# Side-chain substitutions in a minibinder against an aldolase

The target is 4-hydroxy-4-methyl-2-oxoglutarate aldolase from Alteromonadales.

Target sequence: MLDILPDLFDQHAQQLQWLPIQWCDFGGVPTFYGEVQTVRCFEDNSRVKEVLAMPGRGRVLLVDGGGSLNRALLGDLIAQSAQDCGWAGVVILGAVRDVHALKGMSLGIKALGACPIKTQRKGIGELDCVLHIEGVAVNSGDYVYADRHGIAISSTAFHIDSEGAIKEW

Starting sequence of the 68-residue helical minibinder: QTEEEVEALIEKVGLDEDEREEFIEIYGEDNALMIARFLYRHSEDEEEFEEFFREIIEDALESYREDQ

Co-folded model of the target and the binder:
């Protein structure tokens, strides 16, 4: 699938919120979108592991990890779980590891950077919370649209076919 | 109402008192309820809720025991 964000903004800018963040792409799928599931945590990937082991149903997990690059919130095992469970992607304000393995996955993965050090798992983190990212409030049930440019958020669902054409729902 | 339904589902998962106490010690009561509410909201049925809640509990206990 090619880029989707330029056409989305040309056609529906009023319904989109741009996140002005320079993401690194780690996954094997550069263009992805879906209903958002939110997590907030800090250097503890308990919630990330738990959520990505559930049926994804084409959703995108958006993780506010506080921007920490000191510990990785996602590695190859959890990313494999996400792919196997049908998640469209994972977006992390934080770090990932196992970057060679991540690149081979049929999964969208965006993060702020890479770090080879795993977290401890102490059962800390919030689910279904409202995330505040660069002045944009993001709720579980919103929609993420991602490509090589970055990420846009919408409360409106758009259908995008394999040719990149946008349909109203 | 939803909290009462969630609490009933937690008891139905069939944790014995020792397992329940240990899970609550690891996660805390507020976190355990948060996880249960999340699963209640996002599971298709009671069977799926029980499956994932038990998996989360087992992972938490296993991780905790390894640190001891």
């Amino acid at each position: 699938m090619l880029d989707i964000l330029p056409d989305l903004f040309d056609q529906h800018a009023q319904q989109l919120q741009w996140l002005p963040i320079q993401w690194c792409d780690f996954g094997g799928v550069p263009t992805f979108y879906g209903e958002v599931q939110t997590v907030r945590c800090f250097e503890d990937n308990s919630r990330v592991k738990e959520v990505l082991a559930m049926p994804g149903r084409g959703r995108v997990l958006l993780v506010d990890g506080g921007g920490s690059l000191n510990r990785a919130l996602l590695g190859d095992l959890i990313a494999q779980s996400a792919q196997d469970c049908g998640w469209a992607g994972v977006v992390i304000l934080g770090a990932v590891r196992d970057v060679h393995a991540l690149k081979g996955m049929s999964l969208g993965i965006k993060a702020l950077g890479a770090c080879p050090i795993k977290t401890q798992r102490k059962g800390i983190g919030e689910l279904d919370c409202v995330l505040h990212i660069e002045g944009v409030a993001v709720n579980s049930g919103d929609y993420v649209y991602a490509d090589r440019h970055g990420i846009a958020i919408s409360s409106t669902a758009f259908h995008i076919d394999s040719e990149g054409a946008i349909k109203e729902w | 109402q939803t909290e009462e339904e969630v609490e009933a589902l937690i008891e139905k998962v069939g944790l014995d008192e020792d397992e329940r106490e240990e899970f609550i010690e690891i996660y805390g009561e507020d976190n355990a309820l948060m996880i249960a509410r999340f699963l209640y909201r996002h599971s298709e049925d009671e069977e799926e809720f029980e499956e994932f809640f038990r998996e989360i509990i087992e992972d938490a206990l296993e991780s905790y025991r390894e640190d001891q």

The target site comprises a helix bearing R47, K49, E50 and V51, the following loop with M54, P55 and R57, a strand carrying Q37, and a loop from Q120 to D128. No binding was measured; all structures and outcomes are computed. Each mutant is compared with the parent sequence, meaning the best design so far.

## The charged rim and the patch around target M54

Computed against the parent sequence, D59V with D67N is flat for binding. In binder helix 4, D59 forms a salt bridge with target K49, whereas valine packs against K49 and E50. Binder D67 has no stable partner, while asparagine hydrogen-bonds to the target's R121 backbone. The new contacts may offset the lost ion pair, and neither substitution is kept.

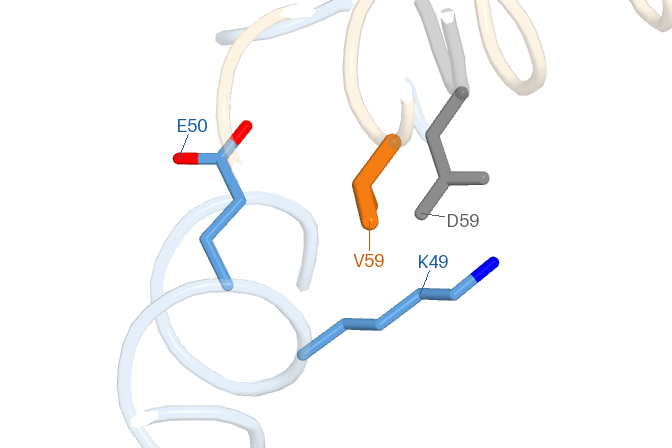
D59V beside target K49 and E50, with the old side chain gray, the new one orange and target residues blue. Only one of the repeated predictions is pictured each time, with dashes for its possible hydrogen bonds; some don't hold up in repeat predictions, and the text doesn't count them.

In our calculations, H42Y with F52R is predicted to weaken binding greatly. Binder H42, in helix 3, hydrogen-bonds to target D128 and makes a backbone hydrogen bond with R57, while F52, in helix 4, covers target M54 and P55. The mutant cannot be placed reliably. Arginine seems ill suited to this nonpolar patch, but either substitution could be responsible.

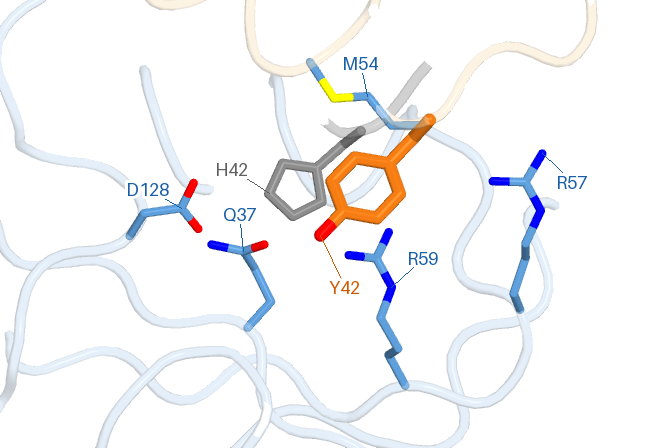
H42Y with target Q37, M54, R57, R59 and D128.

H42F alone has essentially no predicted effect on binding. The histidine's hydrogen bonds give way to packing against target M54 and P55, apparently an even exchange. The parent sequence stands.

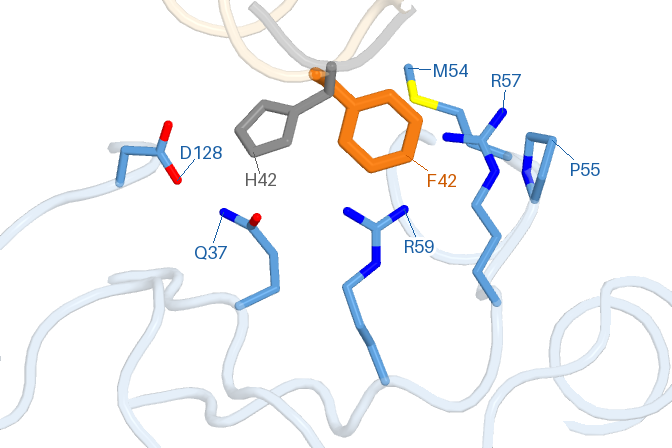
H42F with target Q37, M54, P55, R57, R59 and D128.

## The binder face along helices 2 to 4

With I26T and N31A, modelled binding holds steady. Binder I26, in helix 2, only grazes target K122, and N31, in helix 3, only grazes G123 and G125; neither replacement keeps a lasting contact. Binder Y27 loses its hydrogen bonds to target R47 and E50 but gains packing against K122, perhaps in compensation. The pair is not retained.

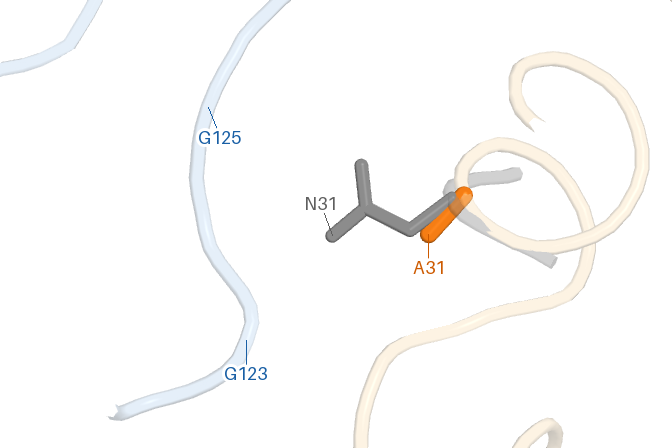
N31A with target G123 and G125.

When I35E is introduced, predicted affinity falls sharply. The isoleucine of binder helix 3 rests against target R47, and the mutant has no dependable bound arrangement. Glutamate might seem a natural partner for arginine, but it probably sacrifices nonpolar packing and brings a partly buried charge near target E50.

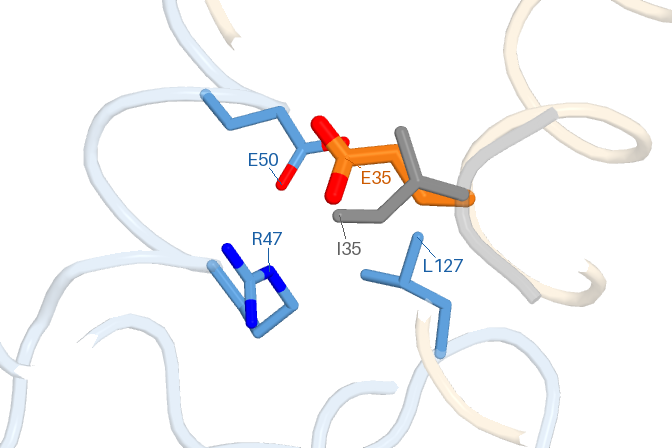
I35E with target R47, E50 and L127.

Relative to the parent sequence, Y27F with F38M is computed to be negative for binding. Phenylalanine lacks the hydroxyl with which binder Y27 hydrogen-bonds to target R47 and E50. Flexible methionine replaces the ring of binder F38, which sits among target Q37, V51, M54, L127 and D128. The mutant's placement is uncertain, and the two costs cannot be separated.

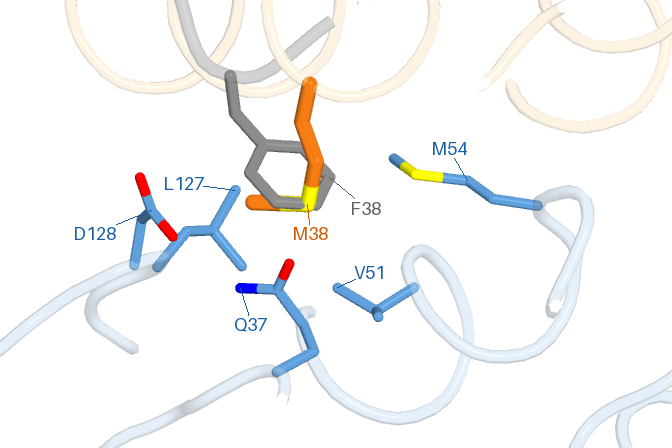
F38M with target Q37, V51, M54, L127 and D128.

E48R is predicted to weaken binding. Binder E48, in helix 4, forms a salt bridge with target R57, and the mutant yields no trustworthy complex. The likely cause is that charge reversal turns attraction into repulsion.

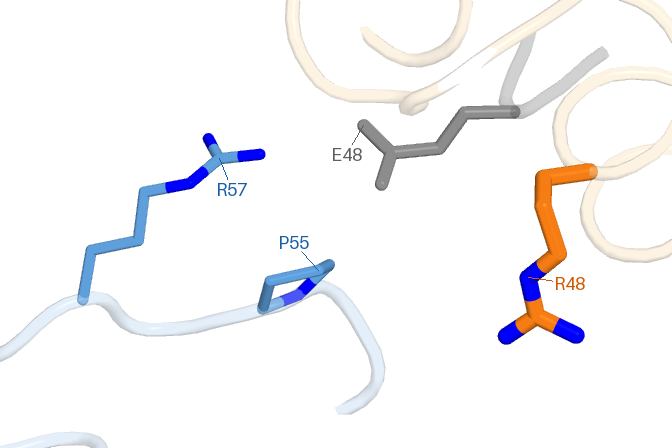
E48R with target P55 and R57.

F52Y has no appreciable effect on computed binding. Tyrosine covers target M54 and P55 as phenylalanine does, suggesting that the ring does the work and the hydroxyl is tolerated. The binder keeps F52.

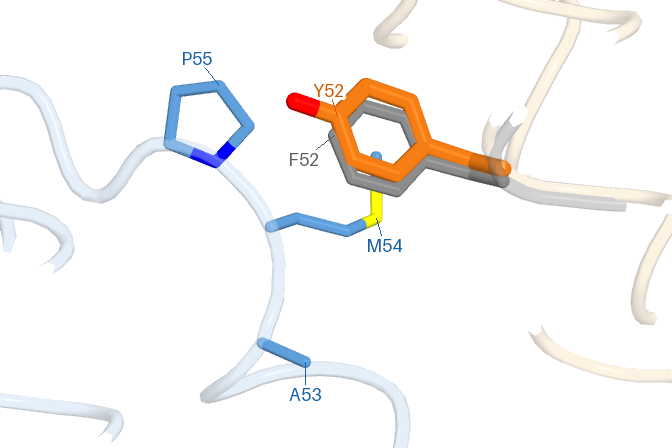
F52Y with target A53, M54 and P55.

With M34Y, predicted binding weakens severely. Binder M34, in helix 3, lies against target E126, and no convincing bound structure emerges with tyrosine. A broad, rigid ring may not fit where methionine can bend.

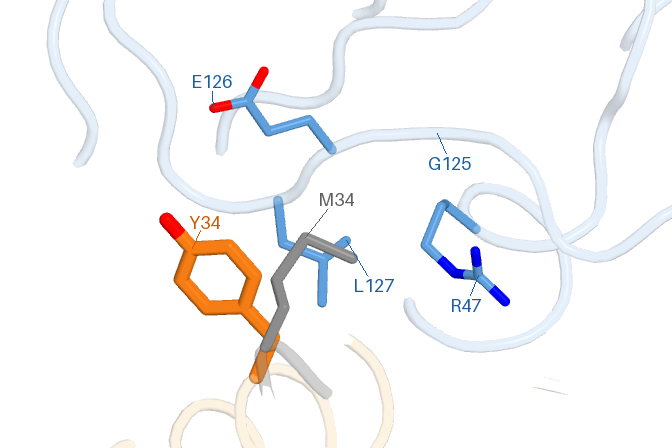
M34Y with target R47, G125, E126 and L127.

When Y27R and D59V enter the binder together, predicted affinity rises greatly. Binder Y27 engages target R47, E50 and G123, whereas arginine hydrogen-bonds to the backbone of R121 and K122 and packs along K122 and G123. Its long side chain and hydrogen-bond donors suit a loop's exposed carbonyls. Valine again trades the K49 salt bridge for packing against target K49 and E50, and binder N31 gains a hydrogen bond to target R47. The earlier flat result with D59V points toward Y27R, but neither is tested alone. Both join the parent sequence.

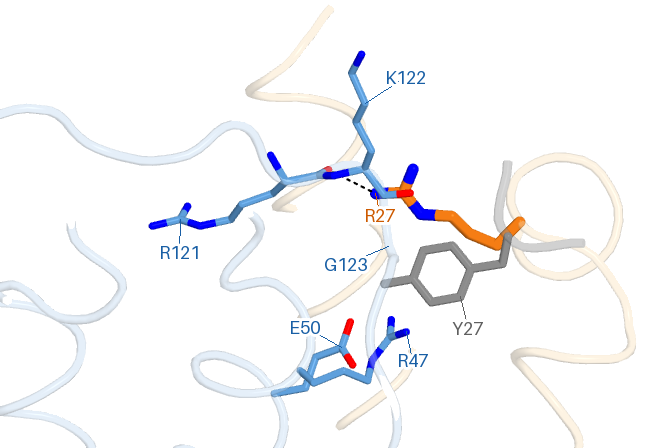
Y27R with target R47, E50, R121, K122 and G123.

## Helix 4 and its polar partners

Computed against this parent sequence, D67N is strongly negative for binding. Binder D67 now lies against target Q120 and R121 and hydrogen-bonds to the R121 backbone; with asparagine, the complex is poorly defined. The substitution was tolerated alongside D59V when D67 had no partner, so its charge may matter now that it meets this basic loop.

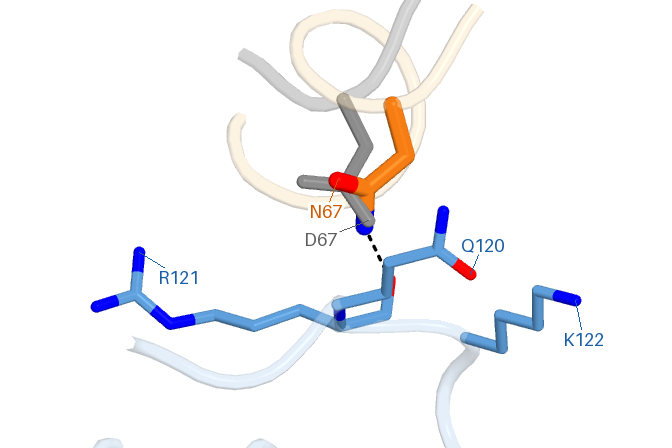
D67N with target Q120, R121 and K122.

In our calculations, E55K is predicted to strengthen binding, and it is carried forward. Binder E55 only brushes target M54, whereas lysine packs against it, while binder M34 loses contact with target E126. Lysine's longer hydrocarbon stem plausibly covers the methionine better while leaving its charge in solvent.

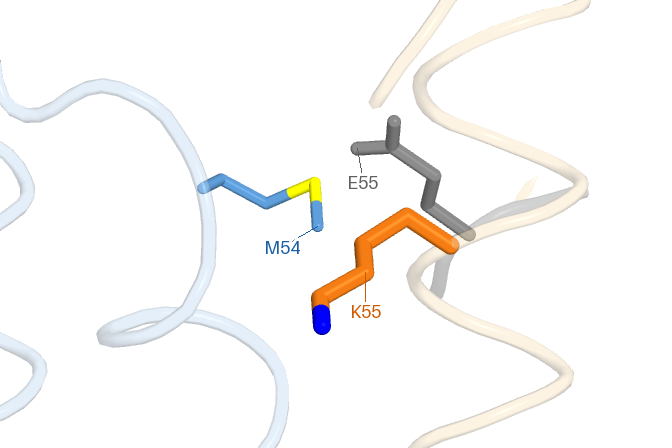
E55K with target M54.

D67S is predicted to be highly unfavorable. In the parent sequence, binder D67 contacts target Q120, hydrogen-bonds to the R121 backbone and forms a salt bridge with K122; serine scarcely reaches R121. Binder R27 also loses its R121 hydrogen bond and shifts toward target E50 and the like-charged R47. Together with D67N, this suggests that the carboxylate helps secure the binder against the loop.

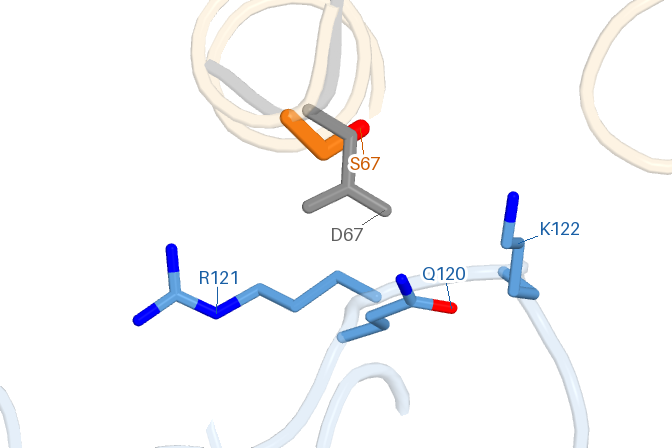
D67S with target Q120, R121 and K122.

With V59I, modelled binding weakens. Isoleucine packs against the same target residues, K49 and E50, but the salt bridges from binder E66 to target K49 and from binder D67 to target K122 disappear. The extra methyl group may displace the end of helix 4.

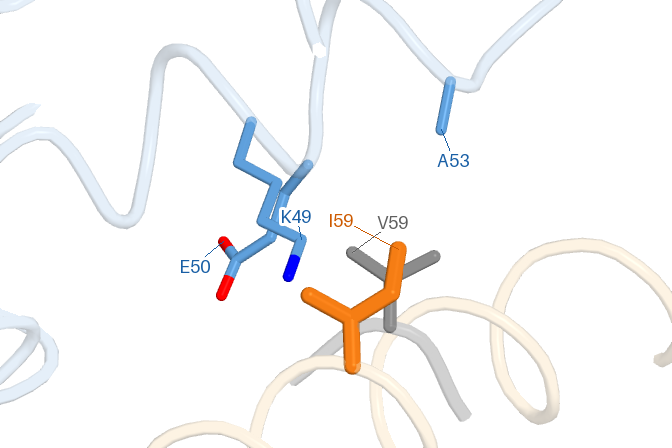
V59I with target K49, E50 and A53.

When E62D is introduced, predicted affinity falls. Binder E62 forms a salt bridge with target K49, which aspartate hardly touches, although binder S63 gains a hydrogen bond to that lysine. Since the charge is unchanged, lost reach is the probable explanation.

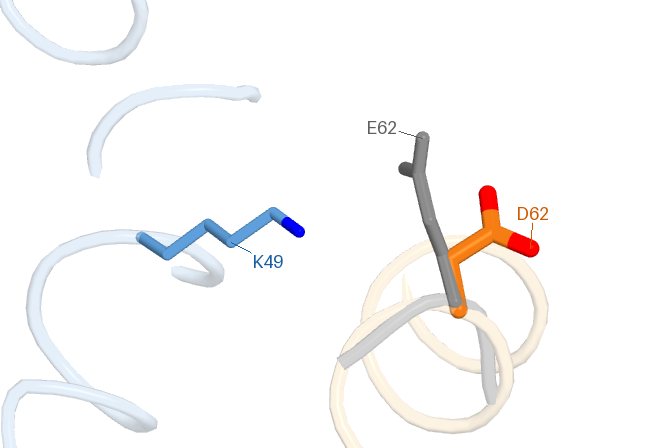
E62D with target K49.

## The aromatic positions near target P55

Against the current parent sequence, H42F is computed to be positive for binding and is retained. Binder H42 here hydrogen-bonds to target Q37 and R59, with a backbone hydrogen bond to R57. Phenylalanine instead packs against target M54, P55, R59 and W87, and binder E44 regains a salt bridge with target R57. The ring reaches beyond the patch it covered in the starting background, which may explain why a once neutral substitution now helps.

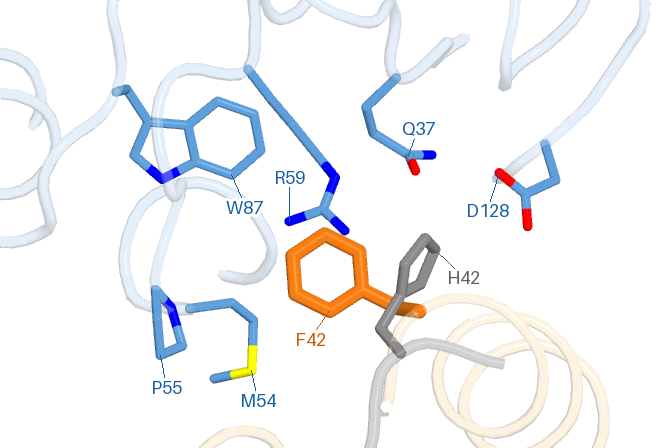
H42F with target Q37, M54, P55, R59, W87 and D128.

F52Y with A60Y is predicted to weaken binding greatly, and neither is kept. Binder Y52 preserves the packing against target M54 and P55 and adds a hydrogen bond to R57. Binder A60 rests on target E50, but tyrosine makes only glancing contact, and binder R27 loses its hydrogen bond to the R121 backbone and its packing on K122. Bulk at position 60 is the likelier cause, although F52Y was neutral only in an earlier background.

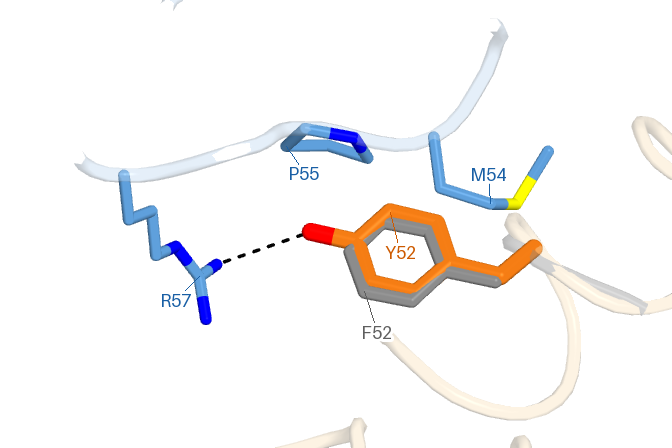
F52Y with target M54, P55 and R57.

## What the target asks of a binder

The best design carries Y27R, H42F, E55K and D59V. Its interface is modelled with confidence, and it is predicted to bind far better than the starting design.

Final sequence: QTEEEVEALIEKVGLDEDEREEFIEIRGEDNALMIARFLYRFSEDEEEFEEFFRKIIEVALESYREDQ

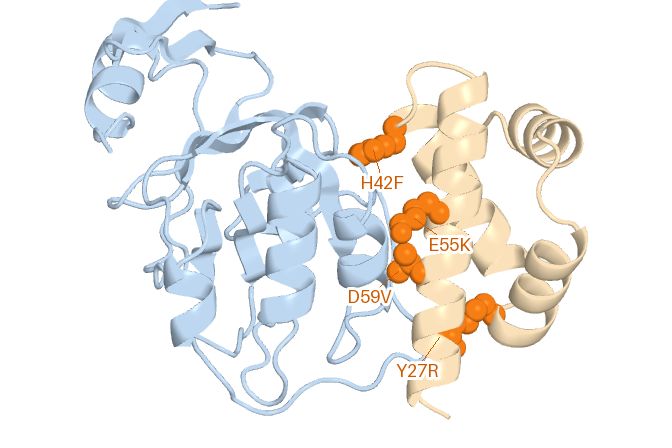
The final complex, with the target pale blue, the binder pale orange and side chains that differ from the start as orange spheres.

The predictions favor a nonpolar center. Binder F38 sits against target V51 and L127, while F42, F52, I56 and the stem of K55 gather around target M54. Methionine at binder position 34 and isoleucine at 35 are preferred to tyrosine and glutamate, respectively. Beside target E50, compact side chains appear best: valine over isoleucine at binder position 59, and probably alanine at 60.

At the rim, the predictions favor charged side chains with adequate reach. Binder R27, tested only alongside V59, engages the backbone of target R121 and K122. Binder E48 pairs with target R57, E62 with K49, and D67 with K122. Reversing the charge at 48, shortening 62 and neutralizing 67 once it meets the loop are all best avoided. As positions 42 and 67 show, the predicted value of a substitution can change with the rest of the binder.